The target is an HPt domain-containing protein from Myxococcota.

Target sequence: MGPRWGIVGSVSGGLEERLAKLREGYAAKMGTKIDALEAATRDVVREGRAEDIERLWGLAHKLAGTAGSYGFEKLGEVVHEMEDLVAPFRASGAPPRPVCDGLALLMDQARTLAEP

Starting nanobody, numbered sequentially along the chain: QVQLQESGGGLVQAGGSLRLSCAASGHEFEYYGVGWFRQAPGKEREFVGAISYGGGRTSYADSVKDRFTISRDNAKNTVYLEMNNLKPEDTAVYYCAAVPGTGALFRAPGDYAYWGQGTQVTVSS

Modelled complex:
């Protein structure tokens, strides 16, 4: 823990510029994140295996946990709903047809909200 | 294939209460989110609130928050809108709508697949 406590004030002076840089980096990778989410969604809807659901859940969980901090609040809300929707089926697989239909609708919304 | 029917509308005095019901027919209704919308004369349909499938989450428009409550009874295939402390500006035709999976985050009418016929709520001064 040493004497580095003294730099707190100087770090705060550049904080806004560092945050903007992080948001730009996050946004630059958004296409890849959404493509992965969409592929996982298609696999759940098509195959419905427990491992497909776990992969979708994991991607949605990570994105829901970060998106709001990087300026994608509405996207974060939508992917959080995707996470909640699949969570009951993580062990069993085989989500019912309305769940699959709901995932497809949420995925369309997520793609729209991820666009600049 | 879900069919929805609203009921419970009517004339009520300002400050009063009403409970609207949205009865559903069809299978697997428990896996549908439900939204409530309203439309006053000359205005666009506006979001009132929504409840997720299973009933675990609710969302409300700012104008009705703390006055309106949405609940569901999946055994009766029914969603309720309890409206308290009603104001003249709450006067509208109220519609329920359903969407597969969830309705709690969907605020636009175009996001909902199935609609009821509507029930009139009139709040007098």
């Amino acid at each position: 823990m040493g004497p580095r406590w003294g730099i707190v004030g100087s770090v705060s002076g550049g904080l806004e510029e560092r945050l903007a840089k992080l948001r730009e980096g996050y946004a630059a990778k958004m296409g890849t994140k959404i493509d992965a989410l969409e592929a996982a969604t298609r696999d759940v809807v098509r195959e419905g295996r427990a491992e497909d659901i776990e992969r979708l859940w994991g991607l949605a969980h990570k994105l829901a946990g970060t998106a709001g901090s990087y300026g994608f609040e509405k996207l974060g809300e939508v992917v959080h709903e995707m996470e909640d929707l699949v969570a009951p089926f993580r062990a069993s697989g085989a989500p019912p047809r309305p769940v699959c239909d709901g995932l497809a609708l949420l995925m369309d919304q997520a793609r729209t909200l991820a666009e600049p | 294939q879900v069919q929805l029917q609203e009921s419970g509308g009517g004339l009520v005095q300002a400050g009063g209460s009403l409970r609207l019901s949205c009865a559903a027919s069809g299978h697997e209704f428990e896996y549908y989110g439900v939204g409530w919308f309203r439309q006053a004369p000359g205005k666009e349909r506006e979001f009132v609130g929504a409840i997720s499938y299973g009933g675990g989450r609710t969302s409300y428009a700012d104008s009705v928050k703390d006055r309106f409550t949405i609940s569901r009874d999946n055994a009766k295939n029914t969603v309720y809108l309890e409206m308290n402390n009603l104001k003249p500006e709450d006067t509208a035709v109220y519609y329920c709508a359903a969407v597969p999976g969830t309705g709690a985050l969907f605020r636009a009418p175009g996001d909902y697949a199935y609609w009821g016929q509507g029930t009139q709520v009139t709040v007098s001064s």

All structures and effects described here are computational predictions, judged at the binding interface rather than measured.

## Round 1: G101D + A104T

Both swaps lie in the binder's CDR3, where G101 grazes target L85, P98 and G102, and A104 grazes target E81. Predicted affinity falls sharply. The variant cannot be placed reliably on the target. Aspartate may crowd the space that glycine leaves open, although the two swaps cannot be separated.

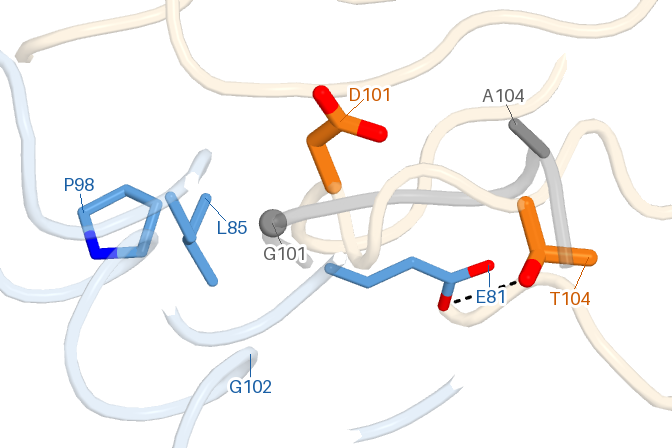
G101D + A104T with target E81, L85, P98 and G102; old side chains are gray, new ones orange and target residues blue. In every panel, a dashed line is a polar contact in that particular model; the description keeps to bonds found in a majority of the models.

## Round 2: Y53H + G101E

In CDR2, binder Y53 rests against target L85 and hydrogen-bonds to its backbone, while binder G101 makes only glancing contacts. Together, the swaps are predicted to be damaging. No dependable binding geometry emerges. The shorter histidine may miss the backbone bond, or glutamate may fit poorly in place of glycine.

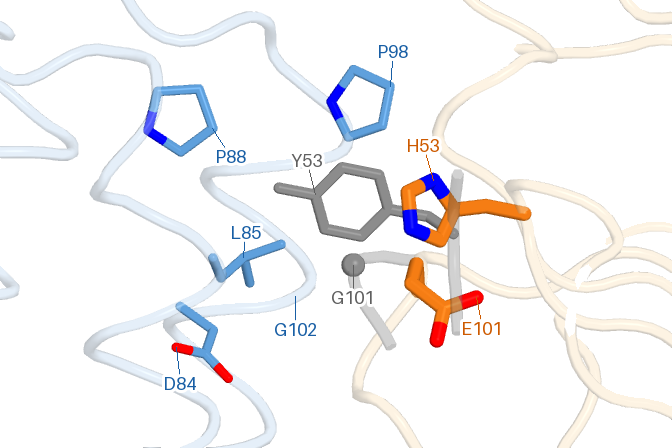
Y53H + G101E with target D84, L85, P88, P98 and G102.

## Round 3: P100R

Binder P100, in CDR3, lies against target P98 and D101. With arginine here, predicted affinity drops steeply, and the binder's position becomes uncertain. Proline's compact ring and constrained backbone probably matter more than any charge pairing arginine could offer to target D101.

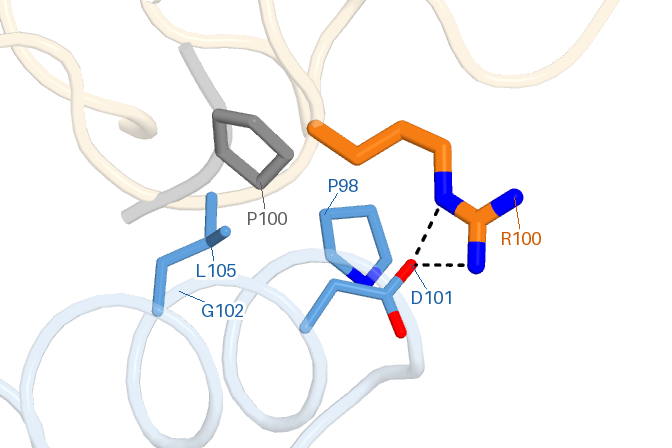
P100R with target P98, D101, G102 and L105.

## Round 4: G101K

This swap alters only binder G101, which skims target L85, P98 and G102. It is predicted to be severely damaging and leaves no trustworthy model of the complex. Since variants with either charge here fare poorly, the likely problem is lack of room or loss of glycine's backbone freedom.

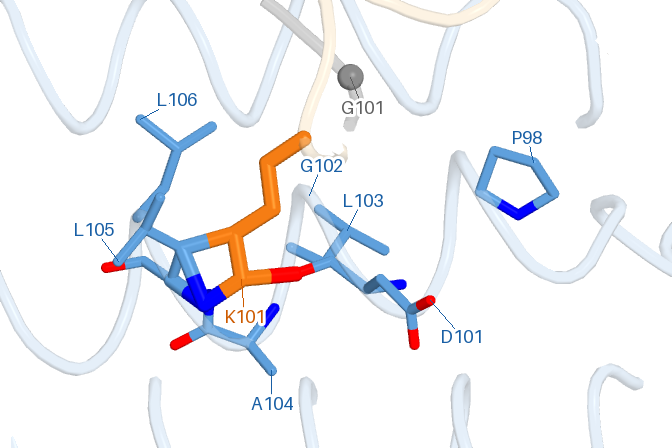
G101K with target P98 and residues D101 through L106.

## Round 5: Y31F + Y32L

In CDR1, binder Y31 covers target F89, P96, P98 and V99, and binder Y32 adds a contact with P98. Predicted affinity falls. The new contacts cannot be established. Both tyrosine hydroxyls and one aromatic ring are gone, and either kind of loss could loosen the fit against this proline-rich patch.

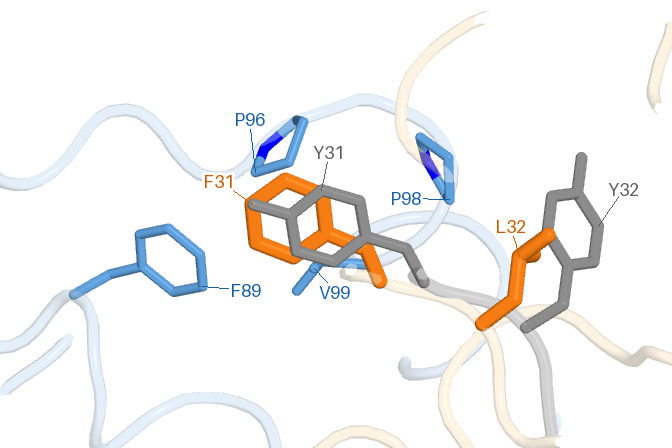
Y31F + Y32L with target F89, P96, P98 and V99.

## Round 6: Y31R + D111I

Binder Y31 spans the same nonpolar patch, whereas D111, in the binder's CDR3, has no consistent target contact. The combination is predicted to be damaging, and its docking is unresolved. Arginine may be a poor substitute for a ring on this surface, though an indirect effect of D111I remains possible.

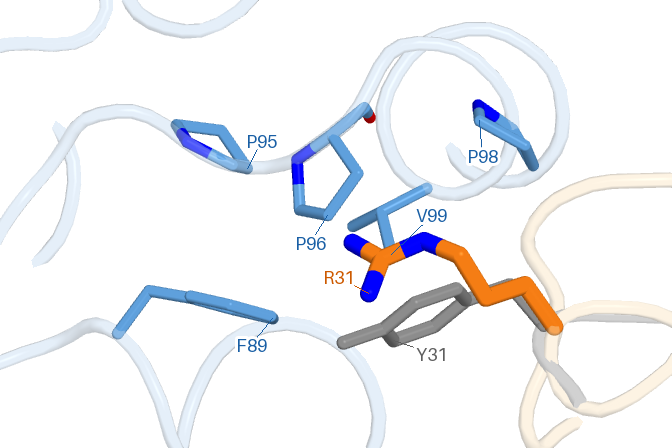
Y31R, with the variant laid onto the earlier design's pose, beside target F89, P95, P96, P98 and V99.

## Round 7: Y32T

Binder Y32 touches a single target residue, P98. Replacing it with threonine lowers predicted affinity and yields no convincing arrangement of the two proteins. Aromatic rings stack well on proline, and threonine, like the leucine tried earlier, presumably cannot supply that flat face.

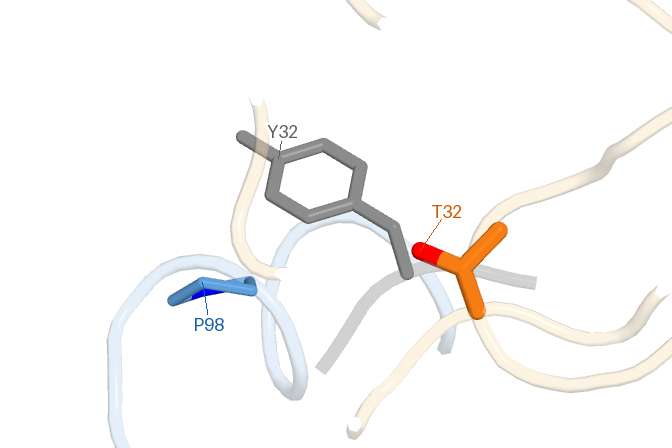
Y32T with target P98.

## Round 8: F106H

In CDR3, binder F106 sits against target L105, L106 and Q109 on a helix. Histidine is predicted to be damaging here. The complex is too uncertain to assign contacts, but a smaller, more polar ring plausibly covers the two leucines less well.

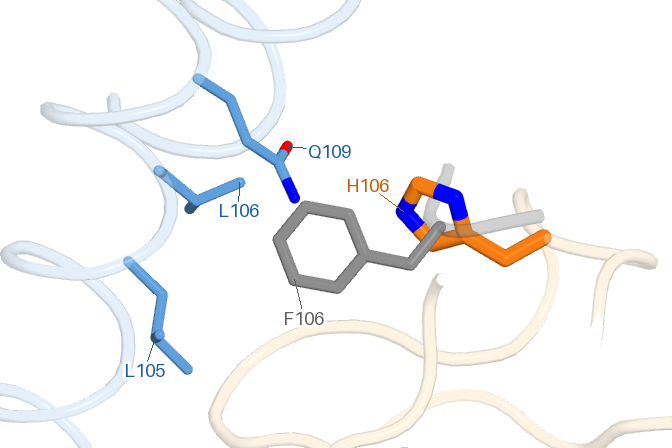
F106H with target L105, L106 and Q109.

## Round 9: A104V

Binder A104 only brushes target E81. With valine, predicted affinity rises substantially, and A104V enters the working design. Valine also just brushes E81, so the contacts do not explain the gain. Its branched side chain might help hold CDR3 in a suitable shape.

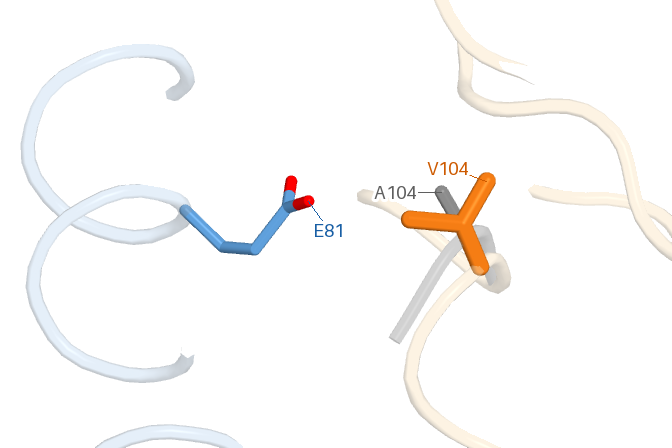
A104V with target E81.

## Round 10: G55R

Binder G55, in CDR2, makes no lasting contact with the target. Arginine is predicted to be advantageous and is carried forward. It has no steady partner either, but binder Y53 now reaches target V99, binder T102 meets target L85, and binder V104 settles against target E81. The benefit seems indirect, perhaps arising from a shift in the loops or from positive charge near an acidic surface.

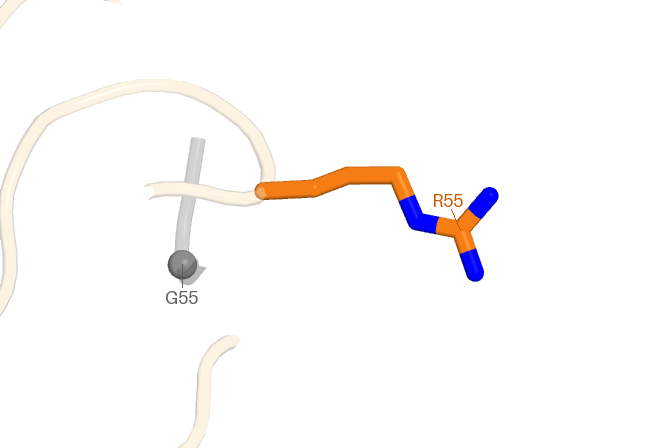
G55R, with no target residue close enough to be drawn.

## Round 11: E28W

Binder E28, in CDR1, leans on target P98. Predicted affinity falls heavily when tryptophan takes its place. The new ring touches both P96 and P98 of the target, but binder Y53 loses target V99, and binder T102 loses its hydrogen bond to target E81 and its contact with L85. Accommodating the bulky ring may displace the binder, trading central contacts for a peripheral one.

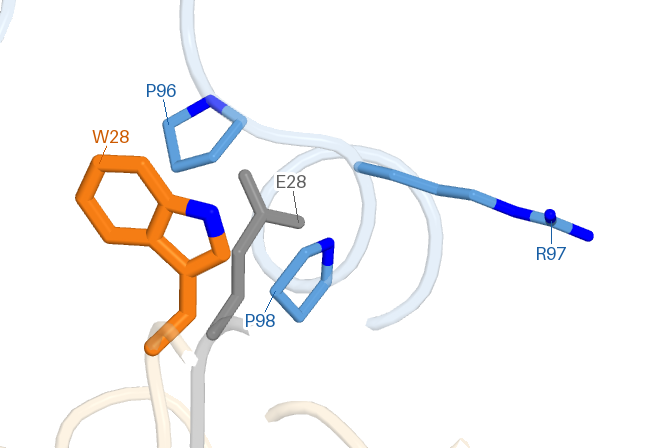
E28W with target P96, R97 and P98.

## Round 12: R57E

In the working design, binder R57 in CDR2 hydrogen-bonds to target H80 and forms a salt bridge with target E81. Reversing its charge is predicted to be highly damaging. Glutamate finds no stable partner, and binder Y53, T102 and F106 lose their contacts with target V99, L85 and L106, respectively. Repulsion from target E81 and D84 probably compounds the loss of the salt bridge.

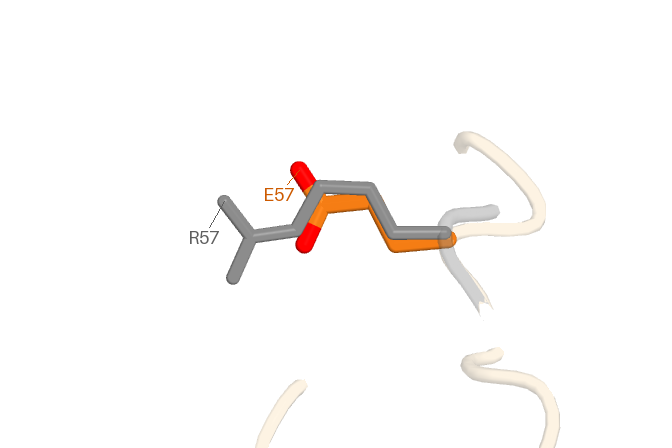
R57E, with the old binder laid onto the new pose and no target residue close enough to be drawn.

## Round 13: S52R + V99I

Binder S52, in CDR2, is barely in reach of target E81, and binder V99, in CDR3, grazes target L105. Predicted affinity rises, and both swaps join the working design. Binder R52 lies against target E81, D84 and L85, forming salt bridges with both acids. Binder I99 and F106 each gain a firm contact with target L105, while binder T102 and V104 no longer press against E81. Better charge pairing and fuller nonpolar contact could both contribute, but neither swap is tested alone.

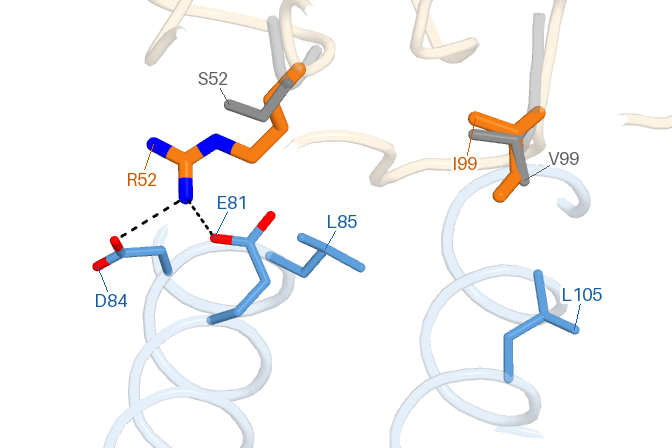
S52R + V99I with target E81, D84, L85 and L105.

## Round 14: L105Y

The binder's own L105, in CDR3, nestles against target V78 and E81. Tyrosine brings a large fall in predicted affinity. It keeps only the V78 contact, and binder R52 and T102 both lose their hold on target L85. Its hydroxyl may be hard to accommodate against this helix, unsettling the neighboring contacts.

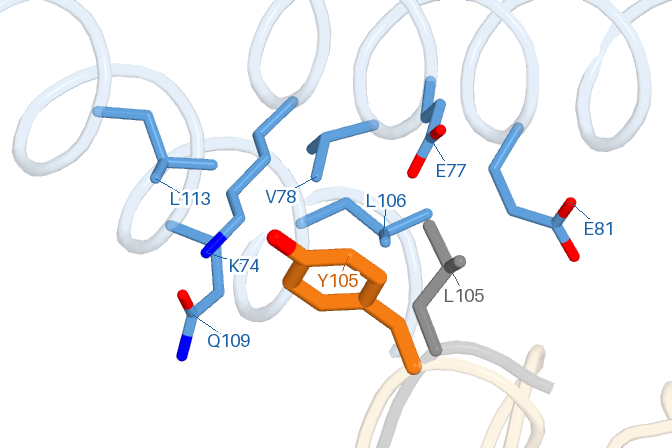
L105Y with target K74, E77, V78, E81, L106, Q109 and L113.

## Round 15: L105F

Binder L105, still touching target V78 and E81, now becomes phenylalanine. The swap is predicted to be tolerated, with essentially no change, and the working design keeps leucine. The ring contacts target E77, V78 and E81, the residue's backbone hydrogen-bonds to target Q109, and binder T102 again rests on E81. These additions bring no net gain, but they suggest that tyrosine's difficulty is its hydroxyl rather than its ring.

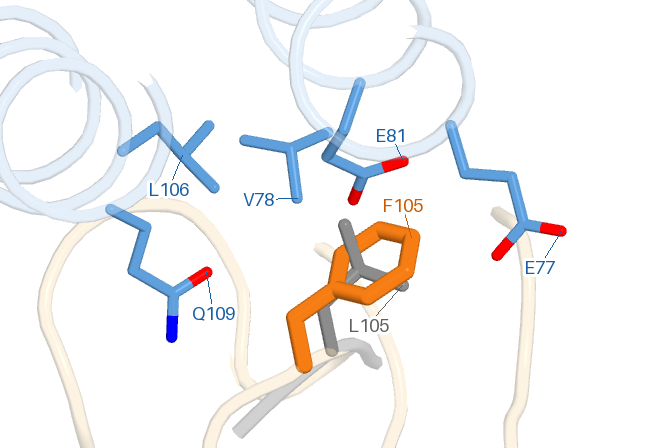
L105F with target E77, V78, E81, L106 and Q109.

## Round 16: Y31R + F106L

In the working design, binder Y31 lies over target P96, P98 and V99, and binder F106 over target L105, L106 and Q109. Predicted affinity declines sharply, and no reliable complex is obtained. Removing an aromatic ring from each of two nonpolar patches probably leaves both poorly covered, though the share of each swap is unknown.

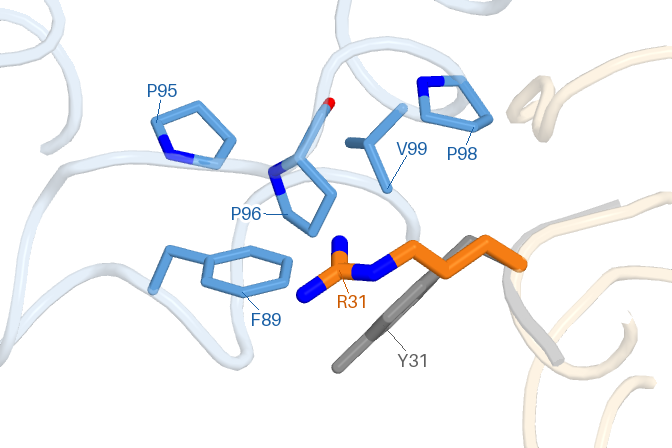
Y31R, with the variant laid onto the earlier design's pose, near target F89, P95, P96, P98 and V99.

## What the target wants

The best design is that of round 13, which carries S52R + G55R + V99I + A104V. Its predicted affinity is far above that of the starting nanobody, and its interface is modelled with confidence.

Final sequence: QVQLQESGGGLVQAGGSLRLSCAASGHEFEYYGVGWFRQAPGKEREFVGAIRYGRGRTSYADSVKDRFTISRDNAKNTVYLEMNNLKPEDTAVYYCAAIPGTGVLFRAPGDYAYWGQGTQVTVSS

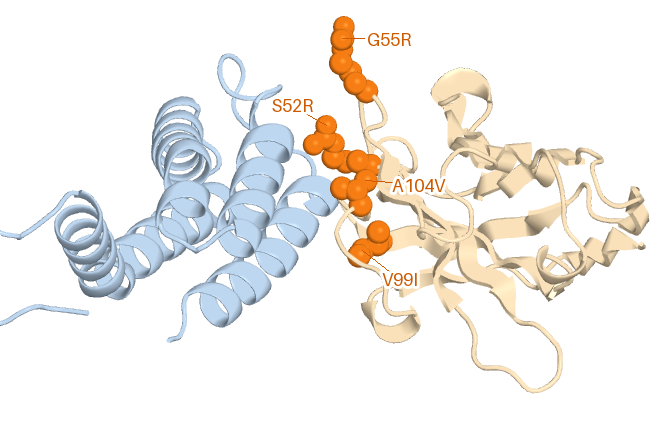
The whole final complex, with the target pale blue, the binder pale orange and side chains that differ from the start as orange spheres.

The predictions favor positive charge facing target E81 and D84. Binder R52 pairs with both, R57 with D84, and T102 adds a hydrogen bond to E81. Between this acidic patch and the nonpolar surfaces, binder Y53 bonds to the backbone of target L85 and touches target V99.

On those nonpolar surfaces, the models favor retaining binder Y31 and Y32 against target P98 and its neighbors, although Y31 is never changed alone. They also favor binder I99 and F106 against target L105, with F106 reaching L106 and Q109, and leucine or phenylalanine at binder position 105 against target V78. CDR3 fares best with P100 and G101 intact, while binder V104 and R55 appear to help indirectly.

The predictions argue against an acid at binder position 57, tryptophan at 28, arginine at 100, long charged side chains at 101, tyrosine at 105, and smaller replacements for the rings at 32 and 106. An added contact is not enough in itself, especially when it comes at the cost of those around target E81 and L85.